# Mutating a minibinder against ribosomal RNA large subunit methyltransferase H

The surface this binder covers lies on ribosomal RNA large subunit methyltransferase H from Bacteroidota, and is formed mainly by helices and their neighbouring loops. It is a patch of aliphatic and aromatic side chains bordered by charged ones, which the 93-residue minibinder meets with its first two helices and the loop between them. All structures and effects on binding described here come from a prediction model, with none measured in a laboratory.

Target sequence: MRIKLLLIGKTDDKNLRELISKYQNRLQHYVKFELEVIPELKNIKNFTRFQQKEKEGAFILNKLRATDHLVLFDEKGKAFRSLEFANWLQKKMNSGVKQLVFAIGGPYGFSESVYKKTMEKIALSKMTFSHQMIRLFAIEQFYRGFTILNKEPYHHE

Starting binder sequence: SEEERAEIAEVASQLRFIMETHRAPAAFFEEEFDENAAQLLEDILDVLRRIARRLERLRARGGALASEDSAEALREFRRFLVEAEEDLRRRRQ

Predicted starting complex, target first:
Amino acid sequence: MRIKLLLIGKTDDKNLRELISKYQNRLQHYVKFELEVIPELKNIKNFTRFQQKEKEGAFILNKLRATDHLVLFDEKGKAFRSLEFANWLQKKMNSGVKQLVFAIGGPYGFSESVYKKTMEKIALSKMTFSHQMIRLFAIEQFYRGFTILNKEPYHHE
Amino acid sequence: SEEERAEIAEVASQLRFIMETHRAPAAFFEEEFDENAAQLLEDILDVLRRIARRLERLRARGGALASEDSAEALREFRRFLVEAEEDLRRRRQ
Repeated sequence: MRIKLLLIGKTDDKNLRELISKYQNRLQHYVKFELEVIPELKNIKNFTRFQQKEKEGAFILNKLRATDHLVLFDEKGKAFRSLEFANWLQKKMNSGVKQLVFAIGGPYGFSESVYKKTMEKIALSKMTFSHQMIRLFAIEQFYRGFTILNKEPYHHE
Repeated sequence: SEEERAEIAEVASQLRFIMETHRAPAAFFEEEFDENAAQLLEDILDVLRRIARRLERLRARGGALASEDSAEALREFRRFLVEAEEDLRRRRQ
């Protein structure tokens, strides 16, 4: 099973990018993982919030293959504990899903068309203070899920 | 110089931003702290220490031109570091 994480726009802080890269490299030892950045819309001041969500949503949907399983990181999704998320990942692998595509929305969230296409929604517990920090925590949650599934001592403790 | 002051201010801002990143993991894992969360906090602390060392060097080179804001950022980091190390020690028991 492959995992792809779709982001809207580049991660701005270089130190946050470094942390994301570190966890992406760790995750790559357990699963085929791709981080894909959808470019930010040009001239966004010319769009309403609805129009921006619809255009961002169209880019998300255009990245999907017919057999992809779309999962949203969304506050209204299911909240998981780490063991529950690890078990959920195992069930997806056992069910024969070839690619999970996770998406983190732009500043206004997801369009209705994205919500209609999604298979599931997941909440990462409480909201962070910055929407870009969620990018690191999502990748760390993937890494954590796979270390649990492989029963590896993260720090030998 | 204006360039030196701008660089000092930027690095102080980076230090504060990454400290916010560390606080978010602690809030997420209040009920269940494990070695994965400990590793994430340690990785963030390593980045923070690097940023703080850079800020210290820049302030030393700037001398009297170093801002009070950047001095406060380092004091915030030193308090943050003490609390974070104590939290890790407590949680690993």

Each variant is made from, and compared with, the best design so far, called the template. Mutations are always in the binder.

## p.Val47Met

This mutation is predicted to impair binding greatly. In helix 2, Val47 rests against target Asn15 and Leu19, while methionine also reaches Leu16 and Met133. The binder shifts, and despite some new contacts elsewhere, its Gln14 loses a hydrogen bond to target Asn15 and its Phe17 leaves target Asp13 and Leu16. The longer side chain probably crowds a space that valine already fills.

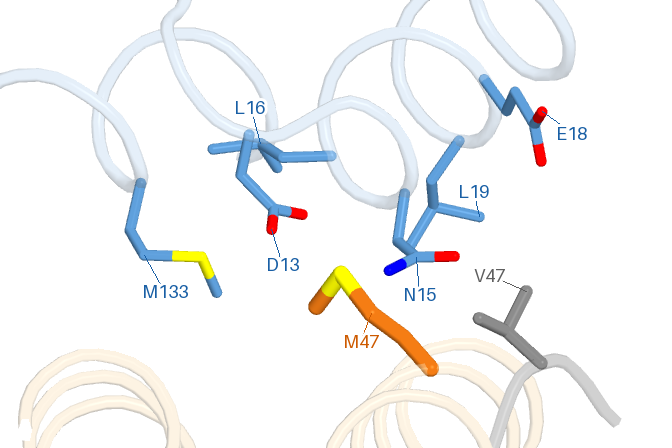
Close-up of p.Val47Met with the old side chain in gray, the new one in orange and target residues, including Asn15, Leu16, Leu19 and Met133, in blue. Each close-up shows one of several predicted models, with close polar atoms joined by dashes; some don't hold up in repeat predictions, and the text doesn't count them.

## p.Leu40Ser

The serine variant is a far poorer predicted binder. Leu40, in helix 2, lies against target Tyr23, Phe137 and Glu140, and makes a backbone hydrogen bond to Tyr23. With serine, the binder cannot be placed reliably. A small polar group presumably leaves the aromatic surface uncovered.

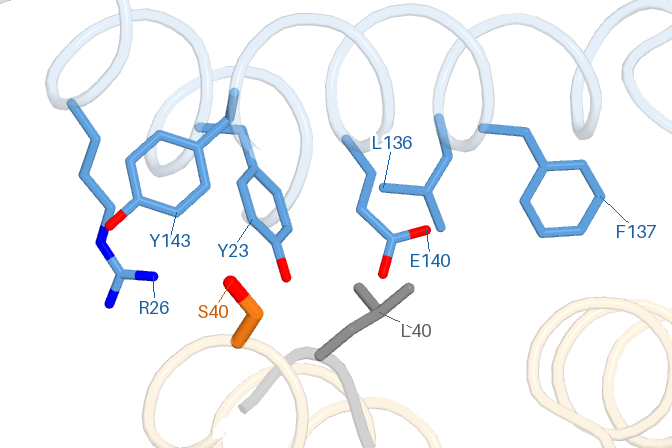
Position 40 in p.Leu40Ser, with target Tyr23, Leu136, Phe137 and Glu140.

## p.Gln14Thr

Threonine here is expected to give a much weaker binder. Gln14, in helix 1, hydrogen-bonds to target Asn15, whereas threonine only grazes Asp13 and Asn15. It is polar too, but likely too short to make the bond. New hydrogen bonds from binder Glu32 to target Ser82 do not compensate.

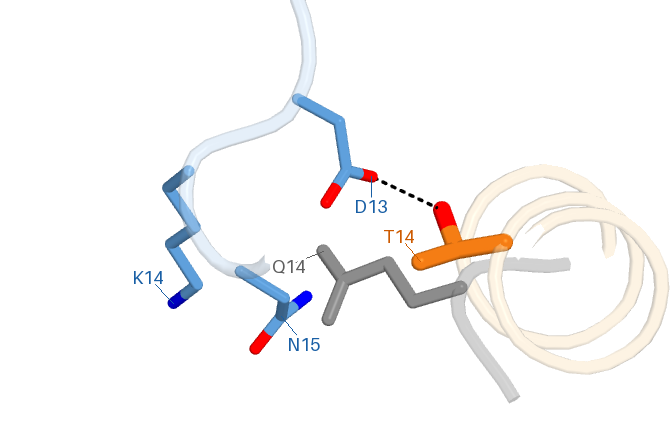
The p.Gln14Thr site beside target Asp13, Lys14 and Asn15.

## p.Gln39Leu

Leucine at position 39 is predicted to impair binding. The glutamine, in helix 2, touches target Arg26, Tyr154 and His155. Leucine keeps Tyr154 and finds His156, but gives up Arg26 and His155. This fairly polar edge may suit an amide better than a hydrocarbon.

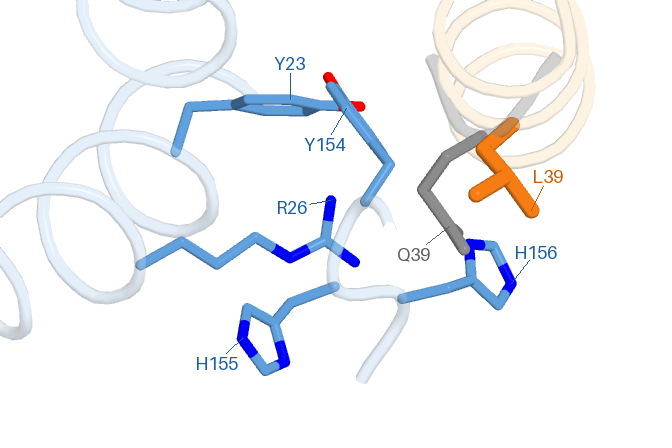
A view of p.Gln39Leu with target Arg26, Tyr154, His155 and His156.

## p.Gln39Arg

Arginine at the same position makes a much poorer predicted binder. No dependable complex emerges to show what replaces the glutamine's contacts. Extra length, or a positive charge near target Arg26, could be responsible.

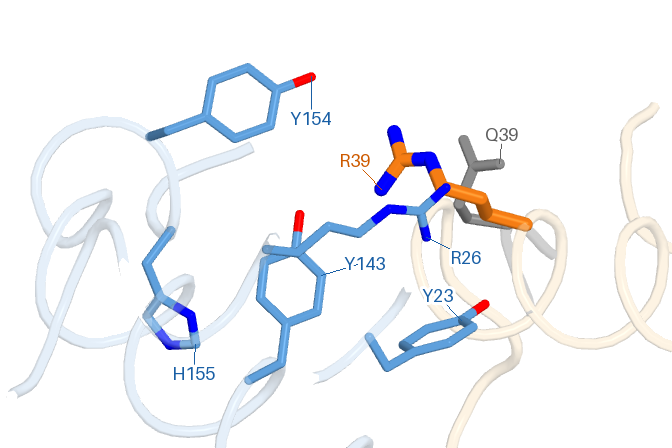
Close-up of p.Gln39Arg with target Arg26, Tyr154 and His155.

## p.Glu20Asp + p.Ile44Phe

Together these mutations are predicted to impair binding severely. In the template, Glu20 of helix 1 leans on target Phe129 and Met133, and Ile44 of helix 2 on Leu19. The variant's position on the target is uncertain. Aspartate may fall short, or phenylalanine may be too bulky, but the effects cannot be separated.

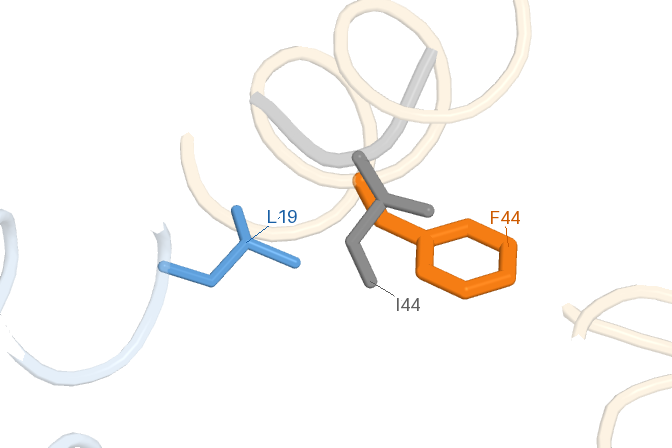
The p.Ile44Phe mutation near target Leu19, with the variant laid onto the earlier design's pose.

## p.Phe17Tyr

This variant is expected to be a far weaker binder. Phe17, in helix 1, nestles against target Asp13, Leu16 and Met133, and with tyrosine no convincing binding mode is found. The only addition is a hydroxyl, suggesting a snug, largely nonpolar site with no room or partner for it.

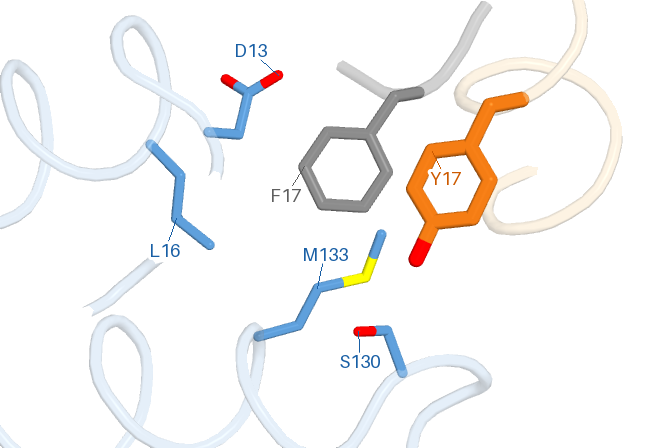
The p.Phe17Tyr variant laid onto the earlier design's pose, with target Asp13, Leu16, Ser130 and Met133.

## p.Glu35Pro

Predicted binding is essentially unchanged by this mutation. Glu35 has no lasting contact with the target, and proline merely brushes Tyr154. Elsewhere, binder Asp34 settles against target Arg144, while binder Leu40 and Ile44 lose touch with target Phe137 and Leu19, respectively. Proline is probably tolerated because it sits at the start of helix 2. The template keeps glutamate.

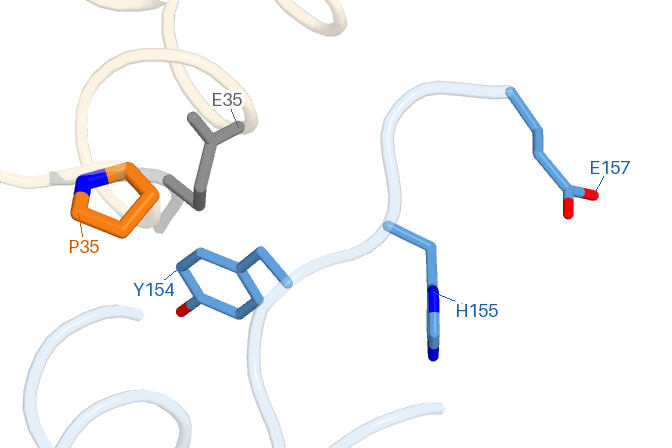
Position 35 in p.Glu35Pro, with target Tyr154, His155 and Glu157.

## p.Glu30Ala + p.Ile44Glu

The double mutant is a far poorer predicted binder and has no trustworthy docked arrangement. Glu30, in helix 1, only skims target Lys126, while Ile44 contacts Leu19. A carboxylate against that leucine is the likelier problem, although neither mutation is tested alone.

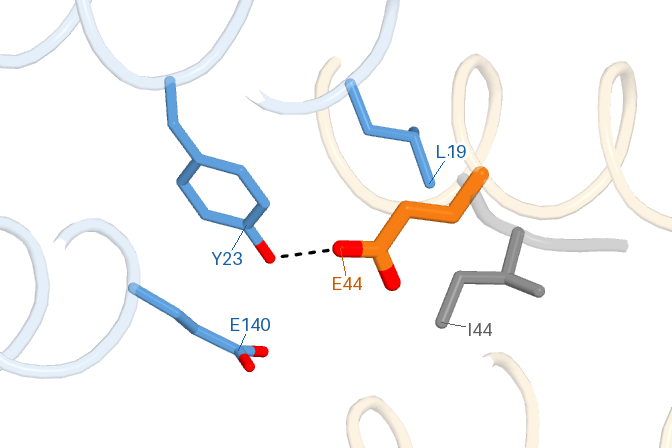
Close-up of p.Ile44Glu with target Leu19, Tyr23 and Glu140.

## p.Glu20Phe + p.Asp43Val

A much weaker binder is expected from this pair, and its placement is unresolved. Asp43, in helix 2, forms salt bridges with target Lys22 and Arg26 and a hydrogen bond with Tyr23, none of which valine's side chain can make. That loss is a plausible cause, but the ring replacing Glu20 beside target Phe129 and Met133 may also contribute.

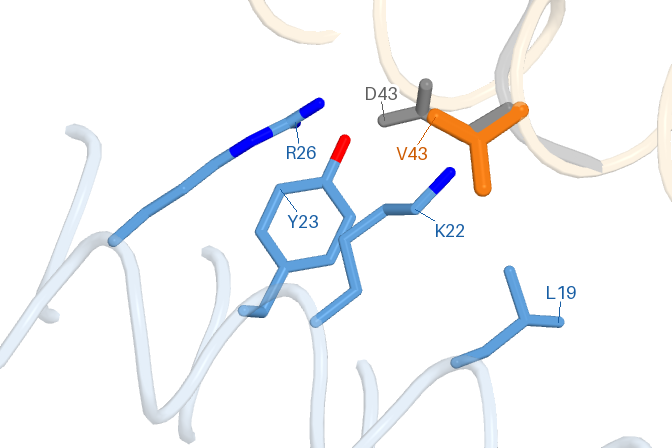
The p.Asp43Val mutation with target Lys22, Tyr23 and Arg26, the variant laid onto the earlier design's pose.

## p.Phe29Ile + p.Glu31Asp

This combination is predicted to improve binding. Late in helix 1, Phe29 lightly touches target Gln141, while isoleucine makes no consistent contact. In the loop, Glu31 has no regular partner, but aspartate lies against target Arg81, an agreeable neighbour for an acid.

Meanwhile, the salt bridge from binder Asp34 to target Arg144 disappears, as do the contacts of binder Leu40 with target Phe137 and binder Ile44 with target Leu19. The contacts thus explain the gain poorly, and neither mutation can take sole credit. Both enter the template.

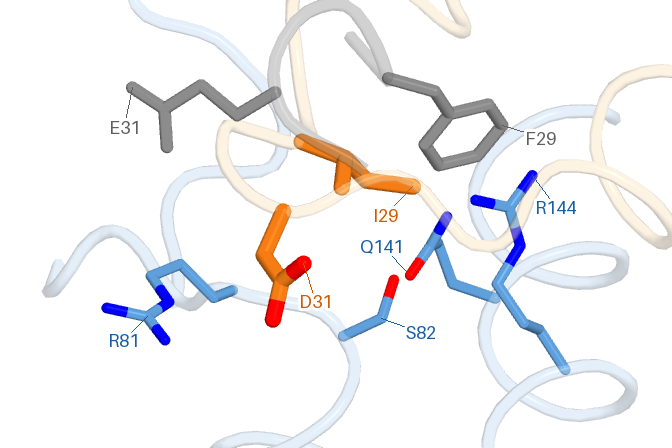
The p.Phe29Ile + p.Glu31Asp sites with target Arg81, Ser82, Gln141 and Arg144, the old binder laid onto the new pose.

## p.Val47Lys + p.Arg50Tyr

These helix 2 mutations are predicted to impair binding heavily, leaving no reliable complex. Lysine brings length and charge to valine's place beside target Asn15 and Leu19, and tyrosine cannot reproduce Arg50's salt bridge with target Glu18. Either could be damaging, and crowding at position 47 would agree with the methionine result.

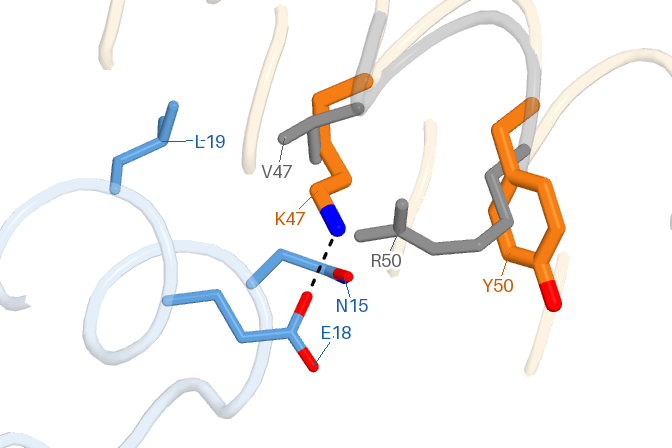
A view of p.Val47Lys + p.Arg50Tyr with target Asn15, Glu18 and Leu19.

## p.Ala26Ser + p.Ala27Arg

This variant is about as good a predicted binder as the template. Position 26 of helix 1 has no persistent target contact with either side chain. Ala27 grazes target Leu124 and Ser125, and arginine only Leu124. Both positions seem peripheral, and the alanines stay.

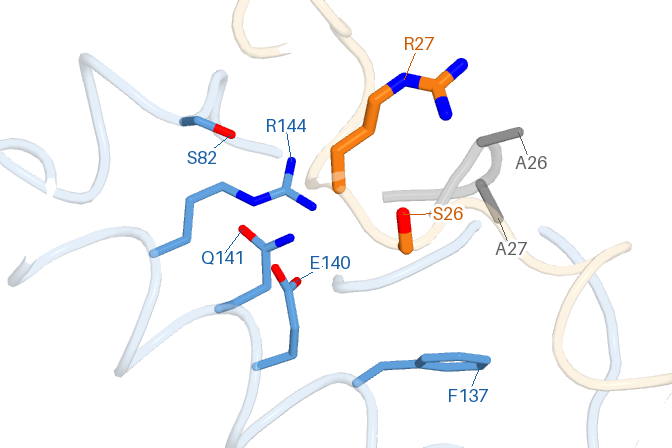
The p.Ala26Ser + p.Ala27Arg sites with target Ser82, Phe137, Gln141 and Arg144, the old binder laid onto the new pose.

## p.Gln39Glu

Glutamate is expected to make a far weaker binder. In the current template Gln39 rests on target Tyr154, and exchanging its amide for a carboxylate leaves the binding mode undefined. Because leucine and arginine also fare poorly, the site may want a neutral polar group, though this modest contact hardly explains such sensitivity.

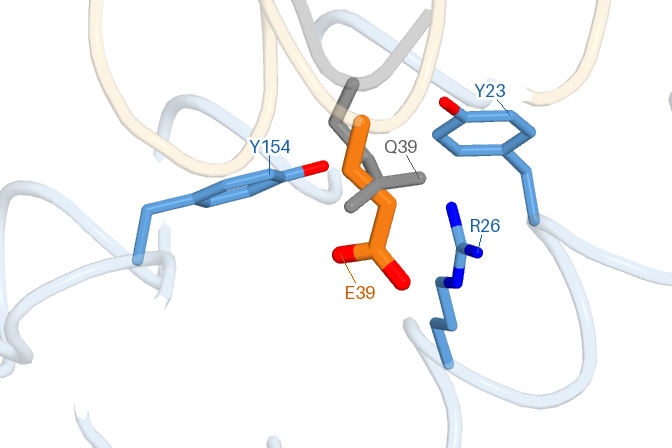
The p.Gln39Glu variant laid onto the earlier design's pose, with target Tyr23, Arg26 and Tyr154.

## p.Thr21Ile + p.Arg23Met

Predicted binding is greatly impaired by this helix 1 pair. Isoleucine keeps Thr21's contact with target Met133, but where Arg23 lies along target Met127 and Phe129, methionine just brushes Met127. The binder moves, breaking the bond from its Gln14 to target Asn15 and pulling its Ile18 off target Asn15 and Leu16. Either mutation could be what unseats the helix.

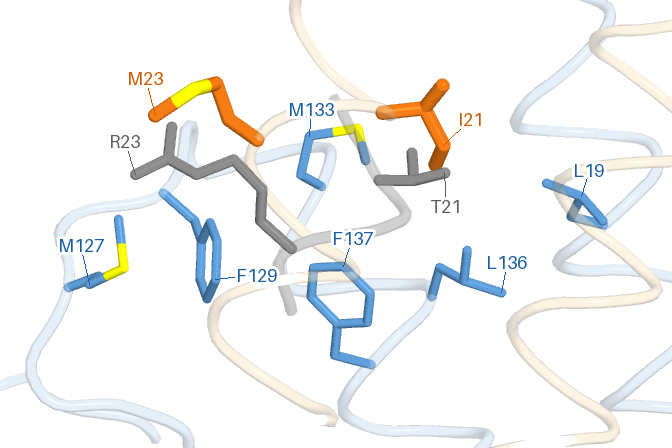
Close-up of p.Thr21Ile + p.Arg23Met with target Met127, Phe129 and Met133.

## p.Leu40Phe

Phenylalanine is expected to give neither a stronger nor a weaker binder. It retains leucine's side-chain contacts with target Tyr23 and Glu140 and adds Leu136 and Phe137, but the backbone hydrogen bond to Tyr23 is gone. Taken with the serine result, this suggests that position 40 needs hydrophobic bulk, with some freedom of shape. Leucine remains in the template.

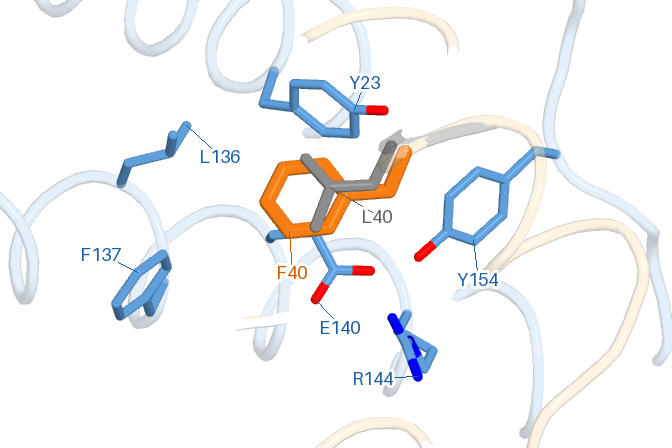
Position 40 in p.Leu40Phe, with target Tyr23, Leu136, Phe137 and Glu140.

## p.Pro25Tyr

The tyrosine variant is a better predicted binder. In the template, Pro25 of helix 1 makes no sustained contact with the target. Tyrosine lies against target Phe137 and Glu140 and hydrogen-bonds to Glu140 and Arg144. Nearby, binder Ala24 gains target Phe129, and binder Phe28 gains Ser125 and Phe137, although binder Asn36 and Asp43 lose their packing with target Arg144 and Tyr23, respectively.

Tyrosine appears to suit this spot because its ring covers nonpolar surface while its hydroxyl can engage the charged rim. Removing a proline may also ease the helix. The mutation is kept.

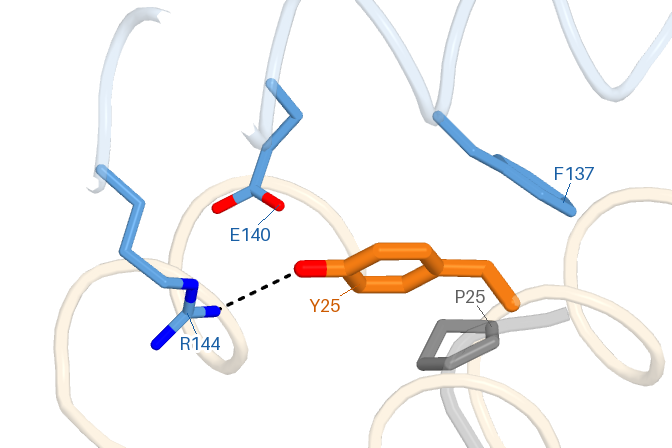
The p.Pro25Tyr site with target Phe137, Glu140 and Arg144, the old binder laid onto the new pose.

## The final design and what this target wants

The best design carries p.Pro25Tyr + p.Phe29Ile + p.Glu31Asp. It is a far better predicted binder than the start, and its interface is modelled with confidence.

Final binder sequence: SEEERAEIAEVASQLRFIMETHRAYAAFIEDEFDENAAQLLEDILDVLRRIARRLERLRARGGALASEDSAEALREFRRFLVEAEEDLRRRRQ

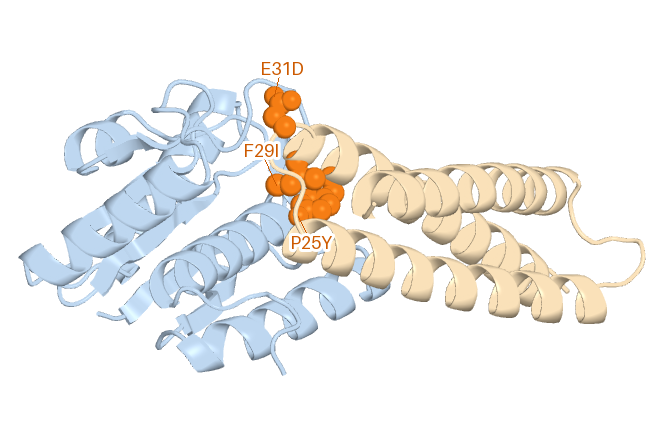
The whole final complex, with the target in pale blue, the binder in pale orange and side chains that differ from the start as orange spheres.

The predictions favor a closely fitted nonpolar centre. Binder Phe17 covers target Leu16 and Met133, binder Ile44 and Val47 cover target Leu19, and position 40 needs a substantial hydrophobic side chain, leucine or phenylalanine, against target Tyr23. Around target Phe137 the final design places aromatics, Tyr25 and Phe28, with the tyrosine also bonding to target Glu140 and Arg144.

At the rim, the predictions favor glutamine at binder positions 14, where it reaches target Asn15, and 39. The final model also pairs complementary charges: binder Glu32 with target Arg81, Asp34 with Arg144, Asp43 with Lys22 and Arg26, and Arg50 with Glu18. None of these is tested alone. Binder Ile29, which now touches target Arg144, and Asp31 are supported only as a pair.

The changes to avoid are a hydroxyl on binder Phe17, a longer side chain at 47, a small polar one at 40, a shorter one at 14, and a charge or leucine at 39. Paired mutations involving positions 20, 21, 23, 43, 44 and 50 also counsel caution, whereas 26, 27 and 35 accept the substitutions tried with little predicted effect.